Client: The target is a bacterial acyl carrier protein: MSAELKLIDIIAEQLSVDKDKVVPQASFVDDLGADSLDLVELIMAMEEAFDIEIADEVAEKIVTVQDAINHVKSVAG

My starting design is an antibody Fv: VH: EVKLEESGGGLVQPGGSLKLSCAASGFTDDNYRESWVRQTPDKRLELVAATRESKGLIYYPDSVKGRFTISRDRAKNTLYLQMSSLKSEDTAMYYCTREILGDYDQKTYWGQGTLVTVSA VL: DIVMTQSQKFMSTSVGDRVTVTCKASQNVYNVLAWYQQKPGQSPKGLIYSASNRDSGVPDRFIGSGSGTDFTLTISNVQSGDLAEYFCQQLGSYPLTFGAGTKLELK

Predicted structure:
């Protein structure tokens, strides 16, 4: 499974939304209904799934699905 | 004044079933996570079920998945834990908890607990 | 699963002393950490939420600090009523794991 497809599955599961709504331009808060706990849980799920560490200042800049995709691609190679 | 009251614990044989209840009163927040947490005789605490009903989220750890079911009666403001296929390892004090999820109040409240003993 | 390690199972202290209980997470849990107090024969009680915020009614001598992976609960001016077991819990990743507890005893 590609890193992008794996990430989309994680996002849909963590936020309880249809995968069809998990599109690159979607904002986690504004479009997918995430609250602050959801965002922390999502970041921690990403760290676990991809065996990576996401610094706090990077986590703050992850606002859209594309932001998350970009980060995972940059660290996963 | 907020209060969580568990009930339904007791002595049951291995393979048996039991339904725990947790009545909540006095809570005014509408964004919270509800859980069942057990404390085994060695005093260790572990989550056995959690729900964020407003988000449609339910979690079970592998140790109880397929055997335990968390549910709610919204009209009674009561949380349930249906336990089946009980094992001696399930012997514990069972607590319900409510974690308030807000910008300024993220406290966790605990009930008094209800004892479940699984013994032949 | 995220492992929460409380390296001291028991701590001996005297009334009026200052004691520090530690909790280490196996990975970043940000500030999503709670401390609980459990006195003998009682249920756990919320003490600290979000790593450093005291629950209502908790005396100022209980101070939570830390973020990320290293957390502490400091009890200044220890009282006999503080004899209890103290647990940390991370609340950001299921199964929302607990530390094994640290029991505070008087010398």
């Amino acid at each position: 499974m590609s890193a992008e497809l794996k990430l989309i599955d994680i996002i849909a599961e963590q936020l309880s939304v249809d995968k069809d709504k998990v599109v690159p331009q979607a904002s986690f808060v504004d479009d997918l209904g995430a609250d602050s706990l959801d965002l922390v849980e999502l970041i921690m799920a990403m760290e676990e799934a991809f065996d990576i560490e996401i610094a706090d200042e990077v986590a703050e800049k992850i606002v859209t699905v594309q932001d998350a995709i970009n980060h995972v691609k940059s660290v996963a190679g | 004044e907020v209060k969580l009251e568990e009930s339904g614990g007791g002595l049951v044989q291995p393979g048996g079933s039991l339904k725990l209840s947790c009545a909540a009163s006095g809570f005014t927040d509408d964004n919270y996570r509800e859980s069942w947490v057990r404390q085994t005789p060695d005093k260790r605490l572990e989550l056995v079920a959690a729900t964020r009903e407003s988000k449609g989220l339910i979690y079970y750890p592998d140790s109880v998945k397929g055997r335990f079911t968390i549910s709610r009666d919204r009209a009674k403001n009561t949380l349930y834990l249906q336990m089946s296929s009980l094992k001696s390892e399930d012997t514990a004090m069972y607590y319900c908890t409510r974690e308030i999820l807000g910008d300024y109040d993220q406290k966790t409240y605990w009930g008094q607990g209800t004892l479940v003993t699984v013994s032949a | 699963d995220i492992v929460m390690t409380q390296s001291q199972k028991f701590m001996s202290t005297s009334v009026g002393d200052r004691v520090t209980v530690t909790c280490k997470a196996s990975q970043n849990v940000y500030n999503v950490l709670a401390w609980y107090q459990q006195k003998p024969g009682q249920s756990p009680k919320g003490l600290i939420y979000s790593a450093s915020n005291r629950d209502s009614g908790v005396p100022d001598r209980f101070i939570g600090s830390g973020s990320g992976t290293d957390f502490t609960l400091t009890i200044s001016n220890v009282q006999s009523g503080d004899l209890a077991e103290y647990f940390c819990q991370q609340l950001g990743s299921y199964p929302l794991t607990f530390g094994a507890g640290t029991k505070l005893e008087l010398k």

How does it sit on the target?

Consultant: It has no reliably predicted placement. All structures and binding outcomes here are computational estimates, and none has been measured. Numbering runs sequentially along each chain, and each mutant is built on and compared with the working design, the best so far.

Client: What does heavy R52Q do?

Consultant: The modelled interaction gets weaker. This CDR-H2 replacement removes a positive charge, which may matter against an acidic target, but neither version docks clearly enough to tell.

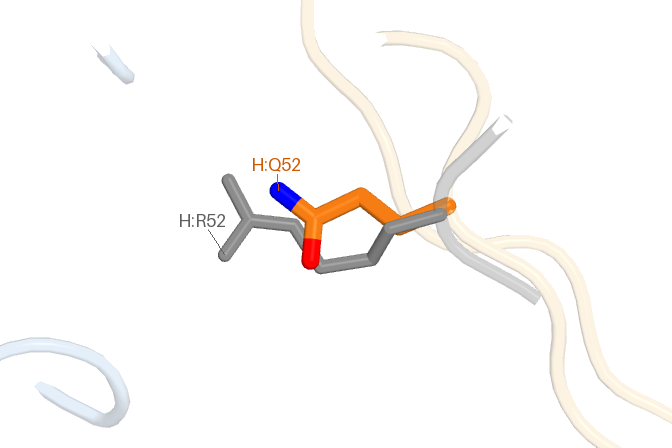
Heavy R52Q, with old side chains gray, new ones orange and target residues blue throughout, though none is near enough to draw here. Throughout, dashed lines are the polar contacts of just the one model drawn; the text follows the consensus of the predictions, so the two can differ.

Client: And heavy R33K with light Y30W?

Consultant: The predicted effect is negative. CDR-H1 keeps its charge and CDR-L1 gets a larger ring, but the placement remains uncertain, so contacts offer no explanation.

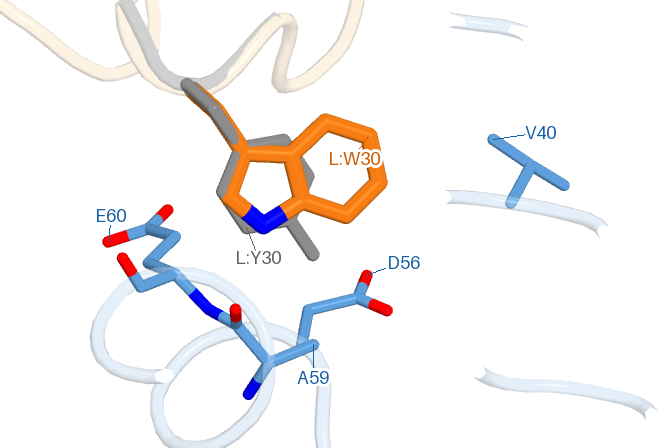
Light Y30W with target V40, D56, A59 and E60.

Client: What about heavy L57V?

Consultant: It is predicted to be tolerated, with essentially no change. Shortening this hydrophobic CDR-H2 side chain leaves the docking unresolved, and we keep the starting design.

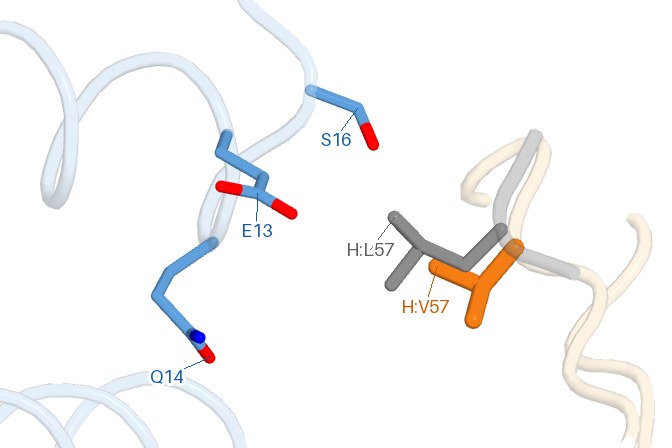
Heavy L57V with target E13, Q14 and S16.

Client: How does light Y30R fare?

Consultant: It is predicted to stabilize the complex and becomes the working design. A defined pose emerges, in which the arginine forms salt bridges with target E47 and D56 and a hydrogen bond to the backbone of target I54. Its long, positively charged side chain seems to suit this acidic patch as tyrosine does not.

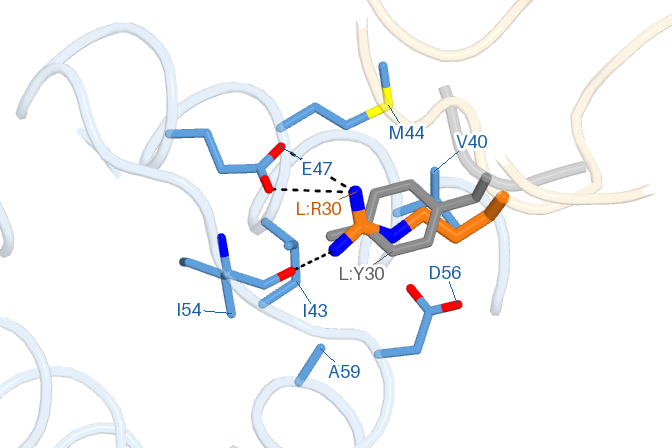
Light Y30R with target V40, I43, M44, E47, I54, D56 and A59.

Client: What happens with heavy L101I?

Consultant: The modelled interaction gets stronger, so we carry it forward. Both residues pack against target L37 from CDR-H3, and heavy R33 now touches that leucine too. Branching closer to the backbone may shape the loop for a snugger fit.

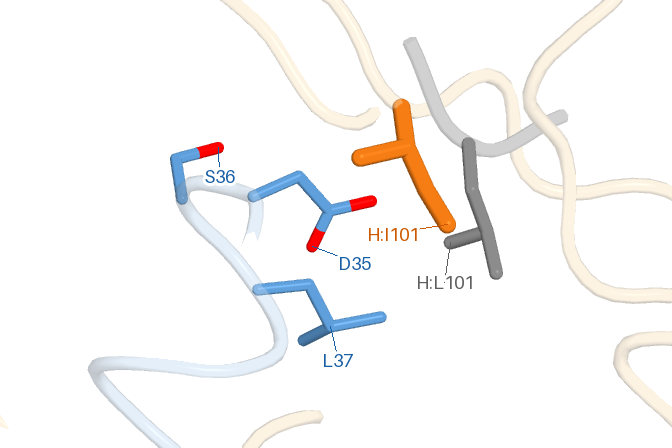
Heavy L101I with target D35, S36 and L37.

Client: Suppose we combine heavy R33K and heavy R52S?

Consultant: That is predicted to be severely damaging. Both arginines lie against target L37, with heavy R33 forming a salt bridge to target E41 and heavy R52 to target D35 and D38. The mutant has no dependable pose. Serine lacks the charge and lysine offers fewer hydrogen bonds, so either could contribute.

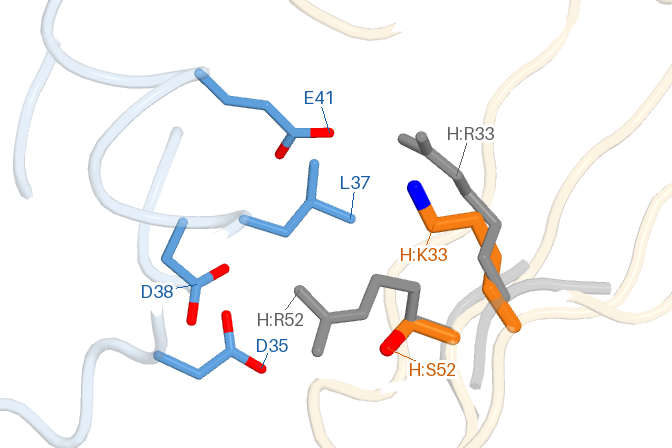
Heavy R33K and R52S overlaid on the earlier pose, with target D35, L37, D38 and E41.

Client: And heavy Q106P with light R30Y?

Consultant: The modelled interaction gets much weaker, and the docking becomes uncertain. Heavy Q106 only grazes target L37, whereas light R30 pairs with target D56. Losing the arginine that first settled the pose is a plausible cause, though proline could also distort CDR-H3.

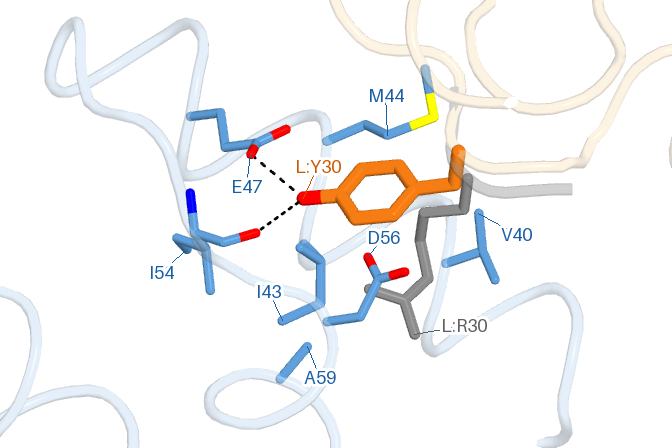
Light R30Y with target V40, I43, M44, E47, I54, D56 and A59.

Client: What do heavy D103P and light G92L do together?

Consultant: They are predicted to be advantageous, and both enter the working design. Heavy D103 has no consistent contact, but the proline packs against target V29 and makes a backbone hydrogen bond with target S36. In CDR-L3, glycine only brushes target E41 and M44, while leucine rests against M44.

The pose shifts as well. Heavy I101 reaches target D35, heavy G102 bonds to the backbone of target S36, and heavy Y104 meets target V29. Both heavy R33 and R52 lose their packing on target L37, and heavy R33 gives up its salt bridge. A stiffer, less acidic loop and added hydrophobic contact may each help, but their shares cannot be separated.

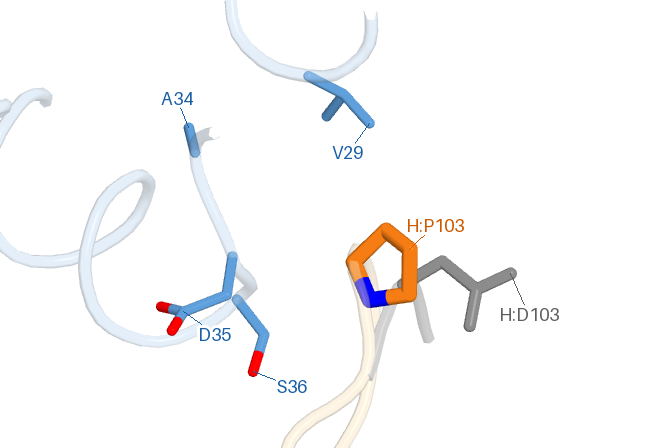
Heavy D103P with target V29, A34, D35 and S36.

Client: How about heavy R52F with heavy Y104N?

Consultant: The predicted effect is strongly negative, with no clear placement left. Phenylalanine cannot replace the arginine's salt bridge to target D35, and small, polar asparagine is a poor substitute for a ring covering target V29 and L39. Either loss could be responsible.

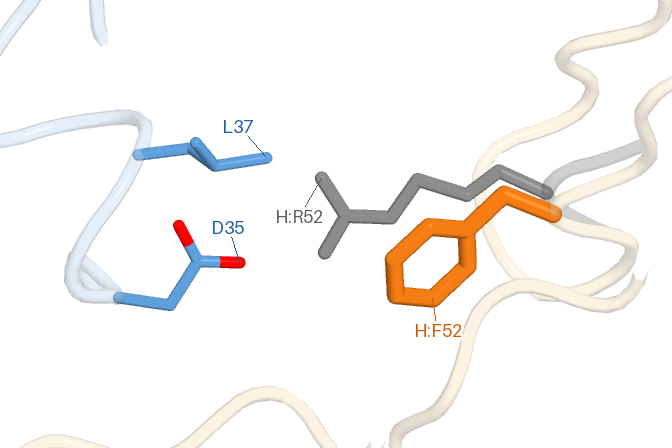
Heavy R52F overlaid on the earlier pose, with target D35 and L37.

Client: What does light L91W do?

Consultant: It is predicted to destabilize the complex greatly. Tryptophan packs against target L37, which the CDR-L3 leucine hardly reaches. However, heavy Y104 loses target L39, heavy Q106 loses target L37, and light N28 loses target M44. The bulky ring probably gains its contact by displacing others.

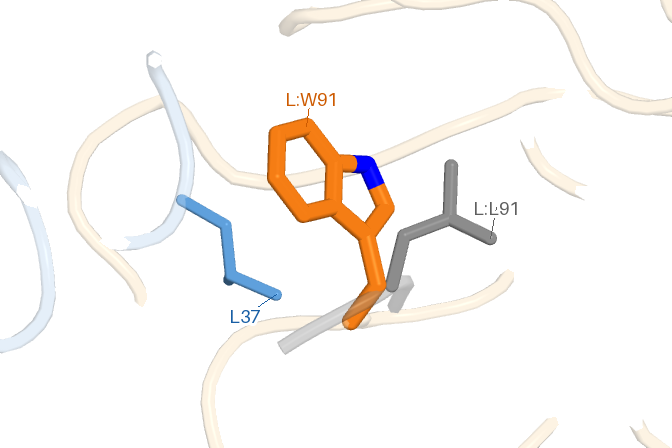
Light L91W with target L37.

Client: And heavy D105E with light R30D?

Consultant: The modelled interaction gets far weaker, and no pose stands out. In the working design, light R30 lies across target V40, I43 and M44 while bonding to target E47, D56 and I54. Aspartate is too short for this and would probably repel the two acids. Heavy D105 bonds to target S36 through its backbone, which glutamate could in principle preserve, but that replacement is not tested alone.

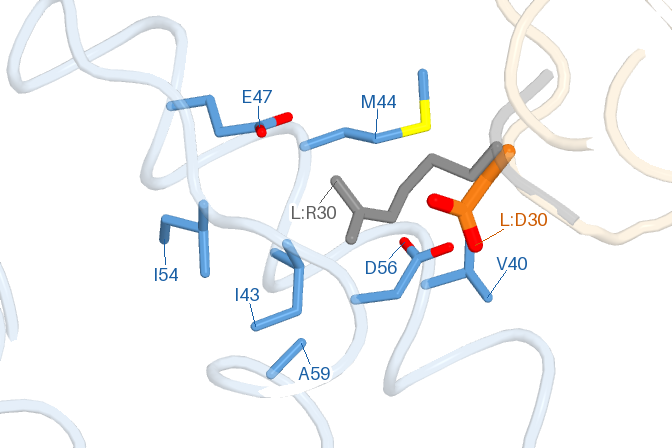
Light R30D with target V40, I43, M44, E47, I54, D56 and A59.

Client: What about heavy N31F?

Consultant: It is predicted to be damaging. In CDR-H1, a hydrogen bond to target D35 gives way to ring packing against it. Heavy R52 gains contact with target L37 and salt bridges to target D38 and E41, but heavy G102 and P103 lose their hydrogen bonds to target S36. The polar contacts with D35 and S36 appear to be worth more than those gains.

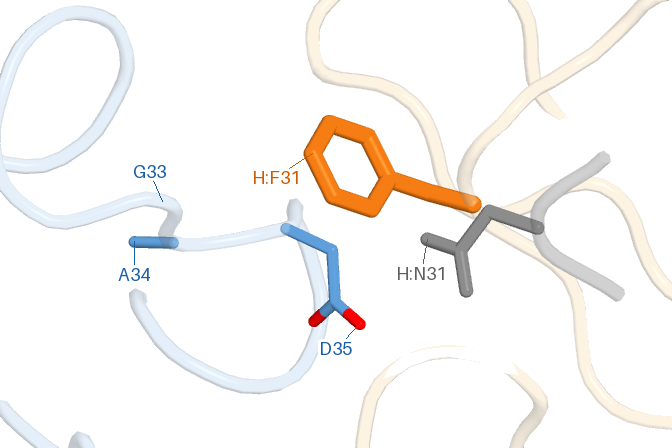
Heavy N31F with target G33, A34 and D35.

Client: How do heavy R33G and heavy G102S fare?

Consultant: They are predicted to destabilize the complex severely, leaving the placement unresolved. Heavy R33 has only a glancing contact with target L37 by now, though removing it also removes a positive charge. Heavy G102 bonds to target S36 through its backbone, perhaps in a conformation that serine adopts less easily. The pairing leaves the cause open.

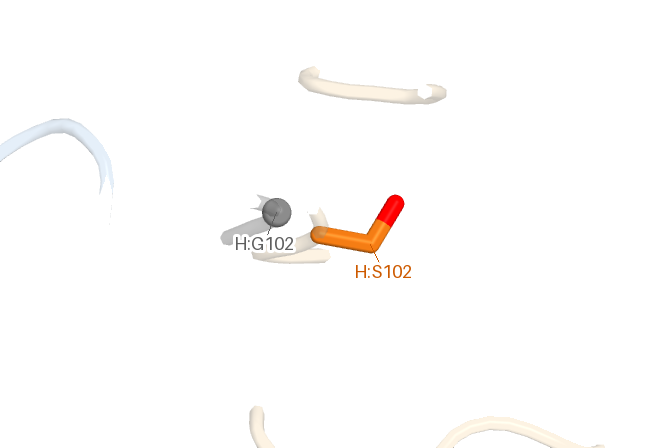
Heavy G102S overlaid on the earlier pose, with no target residue near enough to draw.

Client: And light V32F?

Consultant: The predicted effect is sharply negative. This CDR-L1 valine sits against target V40, and with phenylalanine the antibody no longer docks convincingly. There is probably too little room for a ring beside that helix.

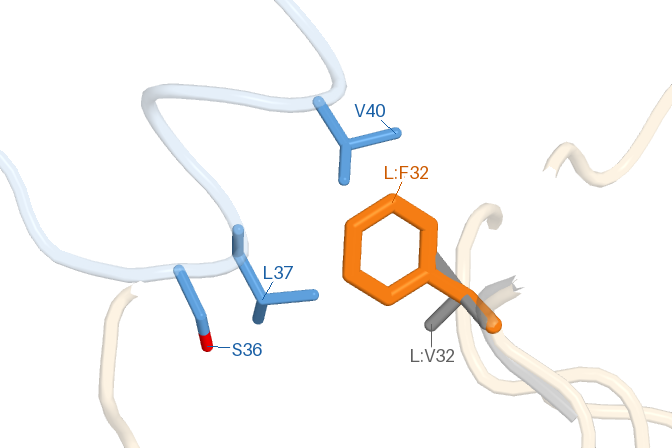
Light V32F overlaid on the earlier pose, with target S36, L37 and V40.

Client: What happens with light L92F?

Consultant: The modelled interaction gets much weaker. Leucine fits against target M44, whereas phenylalanine yields no trustworthy pose. Both are hydrophobic, so size or shape is the likely problem.

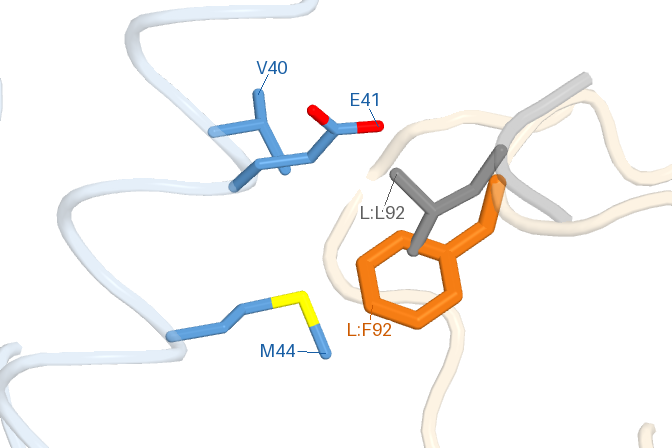
Light L92F overlaid on the earlier pose, with target V40, E41 and M44.

Client: And heavy R33K with light L92S?

Consultant: That is predicted to be highly damaging, and the docking becomes unclear. Serine offers little of leucine's hydrophobic surface to target M44. Heavy R33 only skims target L37, but every mutant replacing it fares worse, always alongside another replacement, so it may share the blame.

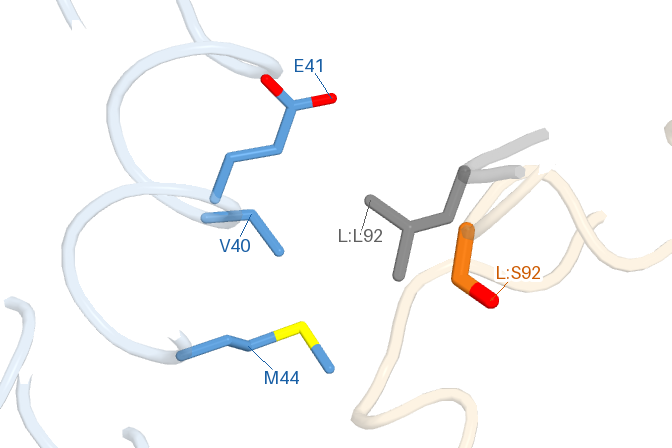
Light L92S overlaid on the earlier pose, with target V40, E41 and M44.

Client: What about heavy D29S with heavy L57E?

Consultant: The predicted effect is positive, and we keep both. Neither position touches the target consistently, before or after, so contacts do not explain the gain. An acid leaves CDR-H1 and another appears in CDR-H2, with net charge unchanged.

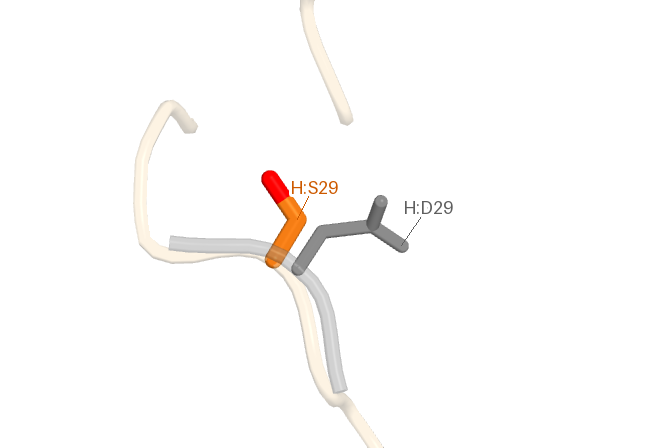
Heavy D29S, with no target residue near enough to draw.

Client: Which design is best overall?

Consultant: That last mutant, carrying heavy D29S, L57E, L101I and D103P with light Y30R and G92L. Its modelled interaction is far stronger than the starting design's, although the interface is predicted with only moderate confidence.

Its sequence is: VH: EVKLEESGGGLVQPGGSLKLSCAASGFTSDNYRESWVRQTPDKRLELVAATRESKGEIYYPDSVKGRFTISRDRAKNTLYLQMSSLKSEDTAMYYCTREIIGPYDQKTYWGQGTLVTVSA VL: DIVMTQSQKFMSTSVGDRVTVTCKASQNVRNVLAWYQQKPGQSPKGLIYSASNRDSGVPDRFIGSGSGTDFTLTISNVQSGDLAEYFCQQLLSYPLTFGAGTKLELK

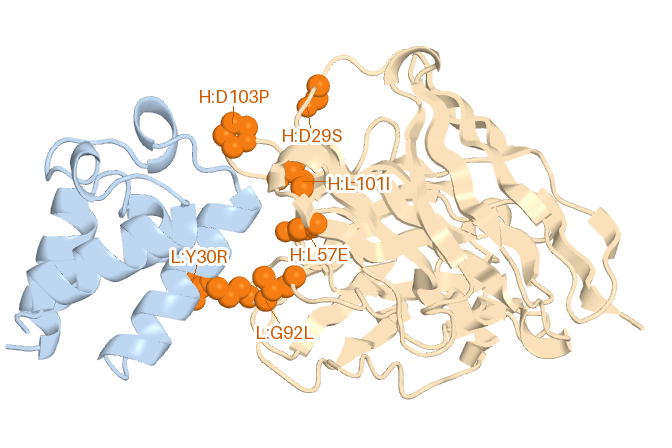
The final complex, with the target pale blue, the binder pale orange and side chains that differ from the start as orange spheres.

Client: So what does this target want from a binder?

Consultant: The predictions favor positive charges facing its acids, with closely fitted hydrophobic side chains between them. The clearest case is arginine at light 30, which crosses target V40, I43 and M44 to reach E47 and D56. Nearby, they favor a compact valine at light 32 against target V40 and a leucine at light 92 against target M44. Light N28 also touches M44, and framework residue light S67 bonds to target D56.

On the heavy chain, they favor isoleucine at 101 against target L37, with P103 and Y104 covering target V29 and Y104 also reaching target L39. The backbones of heavy G102, P103 and D105 hold target S36. Target D35 takes a hydrogen bond from heavy N31 and a salt bridge from heavy R52, while heavy K55 pairs with target D38.

The predictions argue against larger aromatic rings at light 32, 91 and 92 or heavy 31, and against giving up the arginines at light 30 and heavy 52. They also disfavor gaining new contacts at the expense of the backbone grip on target S36.